The target is soluble calcium-activated nucleotidase 1, from Endopterygota.

Target sequence: FEIVDNKVLPWVILTDGNGRVEKGFKSEWATIKDDILYVGSMGKEWTTASGEFQSYDPMWVKAVNIHGEIQHLSWVNQYKAVRSSIGINWPGYMIHESGVWSPFKQLWHFLPRRCSHEPYNETKDEVMGCNYLITADENFKHVHALEITKHQPKHGFSSFKFIPGTNDEAIVALKTTEFEGKTATYITAFTTDGTVLLHDTLVENLKYEGLEFI

Starting binder, a 91-residue minibinder: MSLRELAERLRDPDLSEEEREELMEEAAEVILEEKGPSIKEYLRRQGVEISDDDPLELSSIRSYNLAGTSFLLVPVITPGGNFPVAVFVKR

Computed backbone of the complex, before any changes:
Amino acid sequence: FEIVDNKVLPWVILTDGNGRVEKGFKSEWATIKDDILYVGSMGKEWTTASGEFQSYDPMWVKAVNIHGEIQHLSWVNQYKAVRSSIGINWPGYMIHESGVWSPFKQLWHFLPRRCSHEPYNETKDEVMGCNYLITADENFKHVHALEITKHQPKHGFSSFKFIPGTNDEAIVALKTTEFEGKTATYITAFTTDGTVLLHDTLVENLKYEGLEFI
Amino acid sequence: MSLRELAERLRDPDLSEEEREELMEEAAEVILEEKGPSIKEYLRRQGVEISDDDPLELSSIRSYNLAGTSFLLVPVITPGGNFPVAVFVKR
């Protein structure tokens, strides 16, 4: 399934870098809300390796309807509201690799991979893991943050899904470490109100892509 | 052995490494038979180029029972990345 800038979509531009996207959209998460596919990027200002501002491009979201038509939505204010819920404002940052809409709860859910009160720094980012579940209503007018699991600076959320059969009350998530050239993937699970069902448990010393139930 | 039985057996903490490996191989065979086409369809949606005739390569399968739901975590290894698929185990 490929989503690209103008269509079906084989939407060359949105995925795998059908190349065309050498500065195109890099998708990090996708979820369905009201029959619209929302595809987001890392949700942080694009910066140099030392944290100097370049653009808001990664704070845009694509909404693809059932006919393959794409709307480009600025989520600059939405992502700022999300990170501000835990007291983080530019030049601090937050990086996303997952995002899920819950039709049961009518809430956006985020488990940010990175969050930091300090400006972006490529080396330090490896230990800026985030341990918050952040939820927002449809219009991002009410944003709530809950500290989830024990903070592990090297562990960054990379994917999550609601556990089937739980009415979106329970989450299974993957965290990855990328530190000094080494990678590992951990699994964890918790309820949306903060009860830990499974503490971070090593799965394999490999980086995994997004989790999906089949 | 059914996926339900395999999932239950794979959660046993007292398995030897040999027993675990044998159960993982059997689980892989059952998963590929029952879910292979669905996994390939999912991978295609993720941008993986894979035909109906291409084999799927699986890594270490793990079993979880969380919040009353049983599933097998099945890492699928591809040139484009390692894709963890959670195979839902029906009651």
């Amino acid at each position: 399934f490929e989503i690209v800038d103008n269509k079906v979509l084989p939407w060359v531009i949105l995925t795998d870098g059908n190349g065309r996207v050498e500065k195109g959209f890099k998708s990090e998460w996708a979820t369905i809300k009201d029959d619209i596919l929302y595809v987001g990027s890392m949700g942080k200002e694009w910066t140099t390796a030392s944290g100097e501002f370049q653009s808001y491009d990664p704070m845009w979201v694509k909404a693809v309807n059932i006919h393959g038509e794409i709307q480009h939505l600025s989520w600059v204010n939405q992502y700022k509201a999300v990170r501000s819920s835990i007291g983080i404002n530019w030049p601090g940052y937050m990086i996303h690799e997952s995002g899920v809409w819950s039709p049961f709860k009518q809430l956006w859910h985020f488990l940010p991979r990175r969050c930091s009160h300090e400006p972006y720094n490529e080396t330090k980012d490896e230990v800026m893991g985030c341990n918050y579940l952040i939820t927002a209503d449809e219009n991002f007018k009410h944003v709530h943050a809950l500290e989830i699991t024990k903070h592990q600076p090297k562990h960054g959320f990379s994917s999550f899904k609601f556990i089937p059969g739980t009415n979106d009350e329970a989450i299974v998530a993957l965290k990855t470490t990328e530190f000094e050239g080494k990678t590992a993937t951990y699994i964890t699970a918790f309820t949306t109100d903060g009860t830990v069902l499974l503490h971070d448990t090593l799965v394999e010393n490999l980086k995994y892509e997004g989790l999906e139930f089949i | 052995m059914s996926l339900r039985e395999l999932a239950e057996r794979l959660r046993d903490p007292d398995l030897s490494e040999e027993e675990r490996e044998e159960l993982m191989e059997e689980a892989a065979e059952v998963i590929l038979e029952e879910k292979g086409p669905s996994i390939k369809e999912y991978l295609r949606r993720q941008g993986v180029e894979i035909s109906d005739d291409d084999p799927l390569e699986l890594s270490s399968i793990r079993s979880y029972n969380l919040a009353g739901t049983s599933f097998l975590l099945v890492p699928v290894i591809t040139p484009g990345g390692n894709f963890p698929v959670a195979v839902f185990v029906k009651r």

Every structure and binding effect described here is predicted by computer rather than measured in a laboratory.

## Position 86

True or false: leucine in place of the binder's Ala86 would cost it some binding. False; binding is predicted to hold. This third-strand residue keeps its backbone hydrogen bonds to the target's Glu212 and Ile214 and its packing against Phe213. Leucine also reaches Leu211, but hydrogen bonds lost at the binder's Tyr42 and Asn82 may offset that. The starting design remains the incumbent.

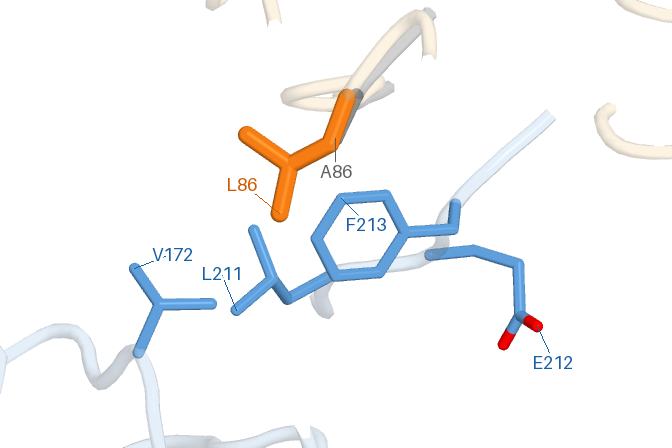
Leucine in place of Ala86, with the old side chain gray, the new one orange, and the target's Val172, Leu211, Glu212 and Phe213 blue. Dashes in these pictures mark polar contacts in a single prediction; the text follows the consensus of the predictions, so the two can differ.

## Positions 62, 64, 82 and 86

Would you expect histidine in place of the binder's Arg62, phenylalanine in place of Tyr64, aspartate in place of Asn82 and leucine in place of Ala86 to improve, impair or maintain binding? They likely impair it severely, and are dropped. In the first strand, His62 loses the hydrogen bond to the target's Val203, while Phe64 preserves the packing on Ile187 and Leu198. In the third, Asp82 gives up hydrogen bonds to Lys207 and Glu209, perhaps repelled by that glutamate. Leu86 is harmless alone, so suspicion falls on the others or the combination.

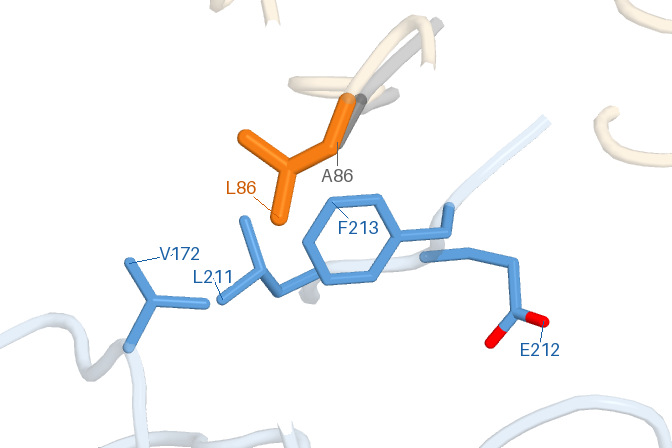
Leucine in place of Ala86, near the target's Val172, Leu211, Glu212 and Phe213.

## Position 46

What does lysine in place of the binder's Gln46 do to affinity? Nothing meaningful is predicted, so the incumbent stays. Glutamine, on the second helix, has no lasting contact with the target. Lysine only grazes the target's Glu209, and the opposite charges form no salt bridge.

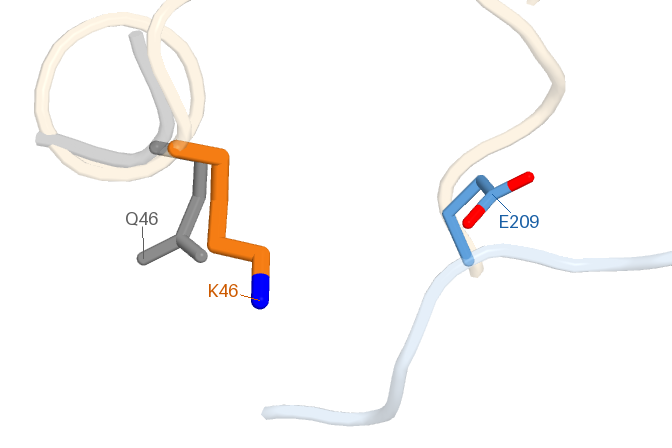
Lysine in place of Gln46, beside the target's Glu209.

## Position 87

What is your verdict on methionine in place of the binder's Val87: a help, a hindrance or neither? A predicted hindrance, and it is discarded. Either side chain merely brushes the target's Ile214, so the local contacts explain little. The binder's Tyr42 does slip off Ile214, and losing a beta-branched residue may unsettle the third strand.

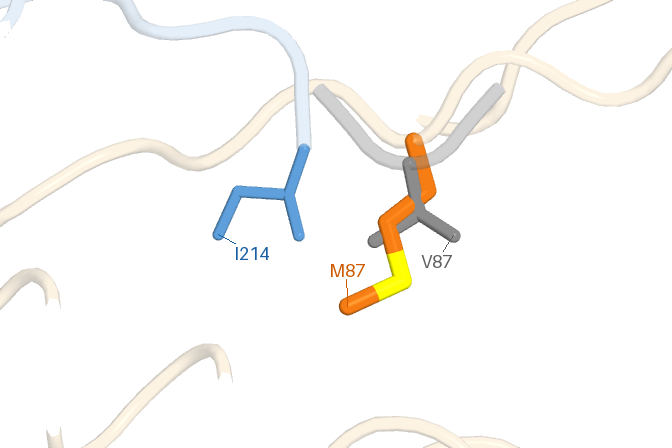
Methionine in place of Val87, near the target's Ile214.

## Position 62

Does lysine in place of the binder's Arg62 compromise recognition of the target? No, predicted recognition is unaffected, and the incumbent keeps its arginine. Lysine loses the hydrogen bond to the backbone of the target's Val203 but still lies against that residue. A long, positively charged side chain may matter more than the bond itself.

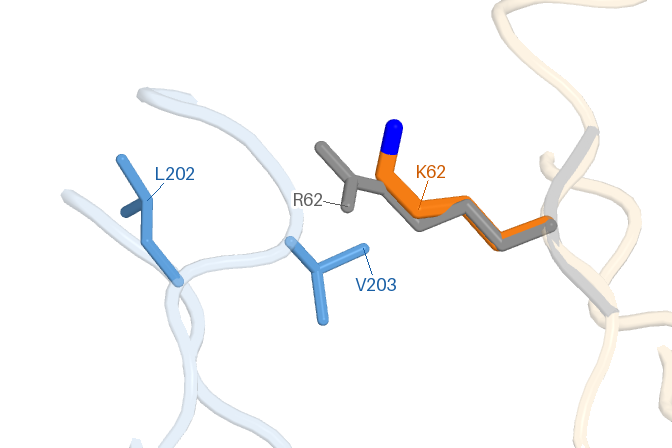
Lysine in place of Arg62, near the target's Leu202 and Val203.

## Position 77

Is arginine in place of the binder's Ile77 an upgrade? Yes, a predicted upgrade, and this mutant becomes the incumbent. Isoleucine, in the second strand, has no steady partner on the target. Arginine forms a salt bridge with Glu204 and rests against Leu206, so both its charged tip and its hydrocarbon stem appear useful. The binder's Leu73 and Pro75 also gain packing on the target's Ile187 and Val203, respectively.

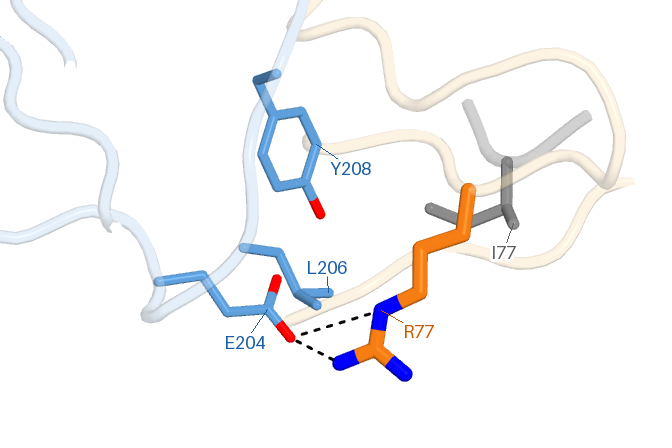
Arginine in place of Ile77, near the target's Glu204, Leu206 and Tyr208.

## Positions 44, 62, 67 and 83

True or false: glutamine in place of the binder's Arg44, isoleucine in place of Arg62, methionine in place of Ala67 and tyrosine in place of Phe83 would cost binding. True, much of the predicted binding is lost, and none is kept. Ile62 cannot reproduce arginine's hydrogen bonds to the target's Leu202 and Val203. Met67, in a loop, settles on the target's Leu197, but the binder's Leu66 leaves Leu197 and Leu198, as though displaced. The binder's Ser59 also lets go of Glu204. Position 44 stays clear of the target, and position 83 stays against Glu209. The blame cannot be assigned to one mutation.

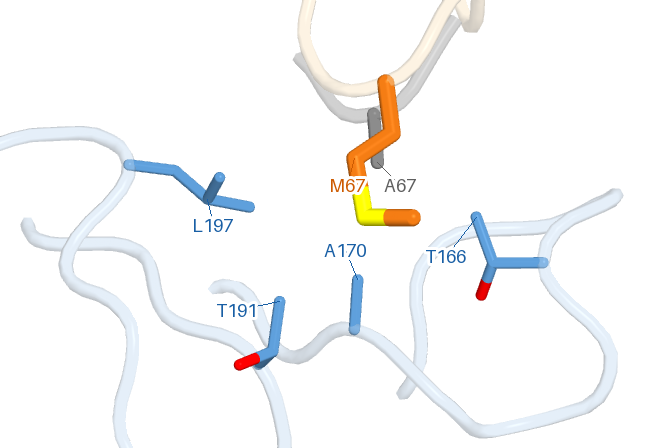
Methionine in place of Ala67, near the target's Thr166, Ala170, Thr191 and Leu197.

## Position 49

Estimate whether aspartate in place of the binder's Glu49 improves, impairs or maintains binding. It likely maintains it, leaving the incumbent unchanged. This loop residue keeps its charge and has no stable contact with the target at either length.

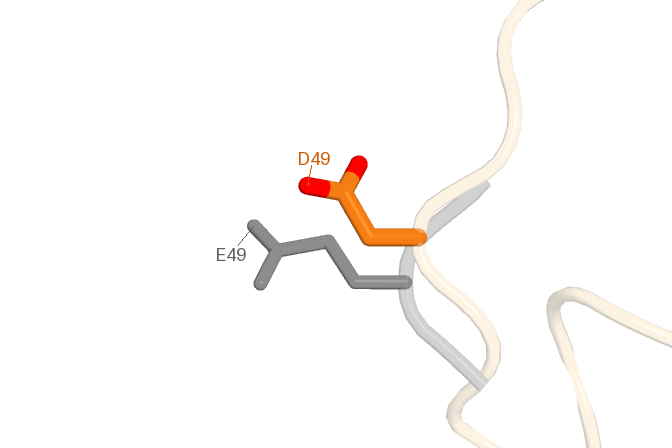
Aspartate in place of Glu49, with no target residue close enough to draw.

## Position 59

What does asparagine in place of the binder's Ser59 do to affinity? It lowers predicted affinity, so serine stays. From its loop, serine hydrogen-bonds to the target's Glu204, whereas asparagine finds no lasting partner. The longer amide probably cannot match the geometry of the small hydroxyl.

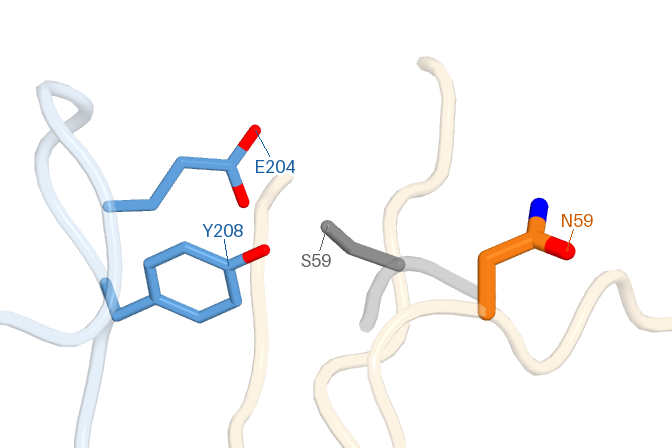
Asparagine in place of Ser59, near the target's Glu204 and Tyr208.

## Positions 21, 69, 84 and 88

How would you judge arginine in place of the binder's Glu21, valine in place of Thr69, valine in place of Pro84 and leucine in place of Phe88: a help, a hindrance or neither? A predicted help, and all four enter the new incumbent.

Proline lacks a backbone NH, which limits how it pairs with another strand. Val84 makes backbone hydrogen bonds with the target's Gly210 and Glu212 while keeping the packing on Leu174, Tyr208 and Leu211. Leu88 adds packing on Pro164 and Phe213. Val69 stays against Ile163 but loses threonine's hydrogen bond to Pro164, and position 21 remains out of contact. Better strand pairing is a plausible cause, though no mutation is tested alone.

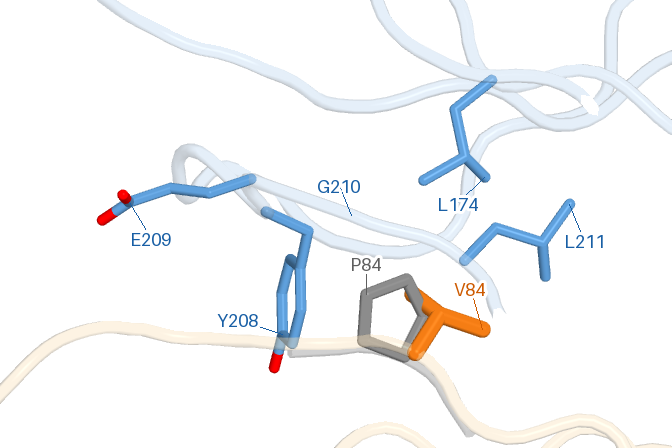
Valine in place of Pro84, near the target's Leu174, Tyr208, Glu209, Gly210 and Leu211.

## Positions 66, 77, 82 and 83

Do tyrosine in place of the binder's Leu66, isoleucine in place of Arg77, tyrosine in place of Asn82 and tyrosine in place of Phe83 compromise recognition? Yes, predicted recognition suffers badly, and the incumbent stands. Ile77 undoes the earlier gain, removing the salt bridge to the target's Glu204 and the packing on Leu206. Tyr82 spreads across Leu206, Lys207 and Tyr208 but loses the hydrogen bond to Lys207. Tyr66 and Tyr83 keep their predecessors' partners. The reversal at 77 probably accounts for part of the fall.

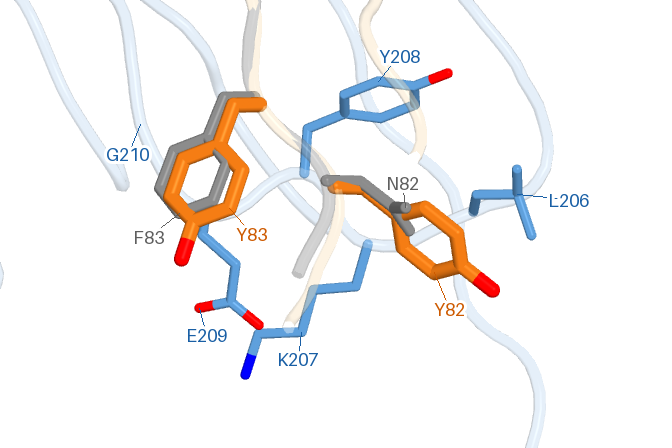
Tyrosines in place of Asn82 and Phe83, along the target's Leu206 to Gly210.

## Position 47

Is tryptophan in place of the binder's Gly47 an upgrade? No, more of a predicted sidegrade, and it is not adopted. Glycine has no steady contact, while tryptophan reaches from the loop to the target's Val8 and Leu9. Losing glycine's backbone freedom may cancel whatever that packing earns.

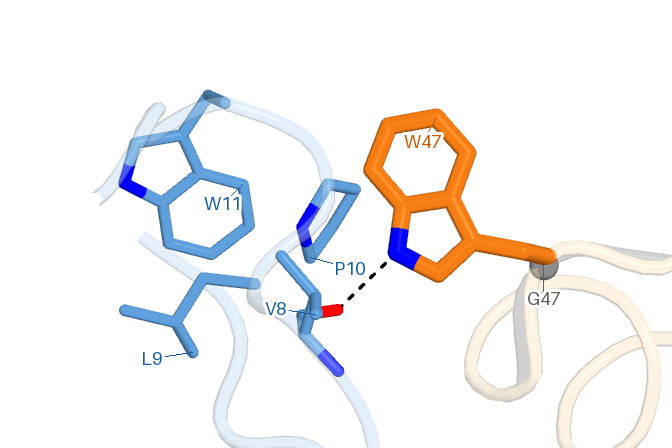
Tryptophan in place of Gly47, near the target's Val8, Leu9, Pro10 and Trp11.

## Positions 39, 44, 62 and 64

True or false: serine in place of the binder's Ile39, isoleucine in place of Arg44, glutamate in place of Arg62 and histidine in place of Tyr64 would cost binding. True, the predicted loss is large, and the mutant is set aside. Ser39, on the second helix, hardly reaches the target's Ile214, which isoleucine packs against. Glu62 cannot donate arginine's hydrogen bonds to Leu202 and Val203, and His64 keeps Leu198 but loses Ile187. Position 44 again has no partner. Several contacts fail together, so the cost may well be shared.

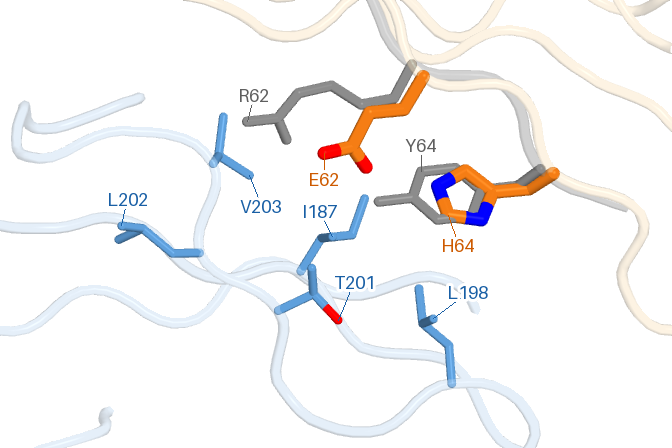
Histidine in place of Tyr64 and glutamate in place of Arg62, near the target's Ile187, Leu198, Thr201, Leu202 and Val203.

## Position 45

Do you expect histidine in place of the binder's Arg45 to improve, impair or maintain binding? It likely maintains it, and the incumbent carries on. This helical arginine only skims the target's Asp5, Lys7 and Val8, so little seems lost when histidine falls out of contact.

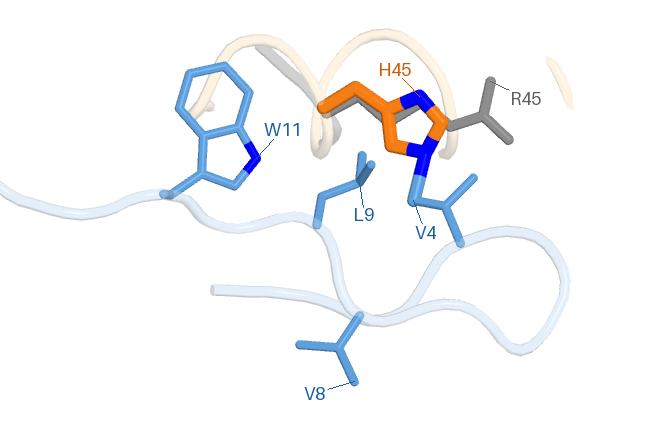
Histidine in place of Arg45, near the target's Val4, Val8, Leu9 and Trp11.

## Positions 66, 69, 83 and 84

What do methionine in place of the binder's Leu66, isoleucine in place of Val69, histidine in place of Phe83 and arginine in place of Val84 do to affinity? They lower predicted affinity, and are not kept. Arg84 abandons the target's hydrophobic Leu174 and Leu211 for Leu206 and Lys207. Its backbone pairs with Glu209 instead of Gly210 and Glu212, suggesting that the strand has shifted. His83 loses its hold on Glu209. Met66 adds contact with Ala189 and Ile69 with Gly165, apparently too little to compensate.

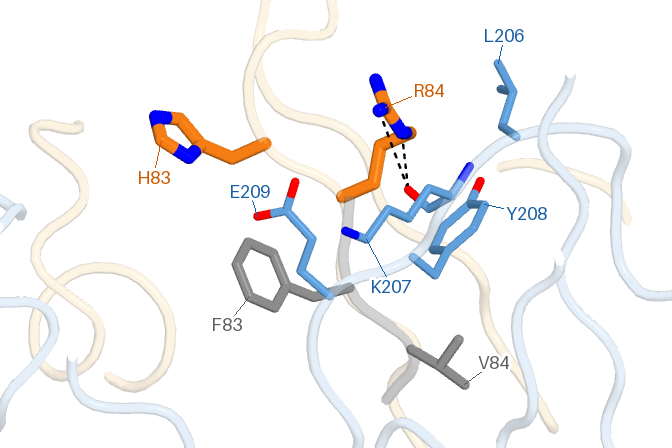
Arginine in place of Val84 and histidine in place of Phe83, with the old binder overlaid on the new pose, near the target's Leu206 to Glu209.

## The resulting design

The best design carries Arg21, Val69, Arg77, Val84 and Leu88. It is predicted to bind far better than the start, with a confidently modelled interface.

Final sequence: MSLRELAERLRDPDLSEEERRELMEEAAEVILEEKGPSIKEYLRRQGVEISDDDPLELSSIRSYNLAGVSFLLVPVRTPGGNFVVAVLVKR

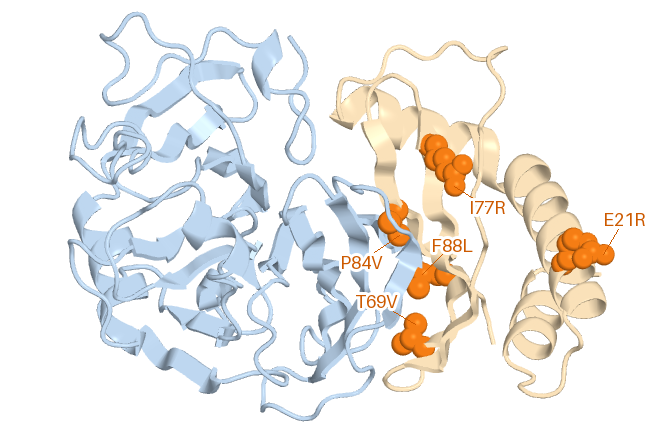
The final complex, with the target pale blue, the binder pale orange and the side chains that differ from the start as orange spheres.

What does this target want? The predictions favor a binder strand whose positions 82, 84, 86 and 88 pair with the target's backbone between Glu209 and Ile214. Small or medium hydrophobic side chains suit the last three, with valine at 84 facing Leu174 and Leu211. The binder's Ile39, Tyr64, Leu66, Val69, Phe71 and Leu73 extend the hydrophobic cover. On the polar side, the predictions favor Ser59 and Arg77 engaging the target's Glu204, a long basic residue at 62 against Val203, and asparagine at 82.

They argue against asparagine at 59 and methionine at 87 and, less directly, against a charge at 84 or a shorter or acidic residue at 62. The mutations tried at peripheral positions 45, 46, 47 and 49 bring no predicted gain, even when they add contact.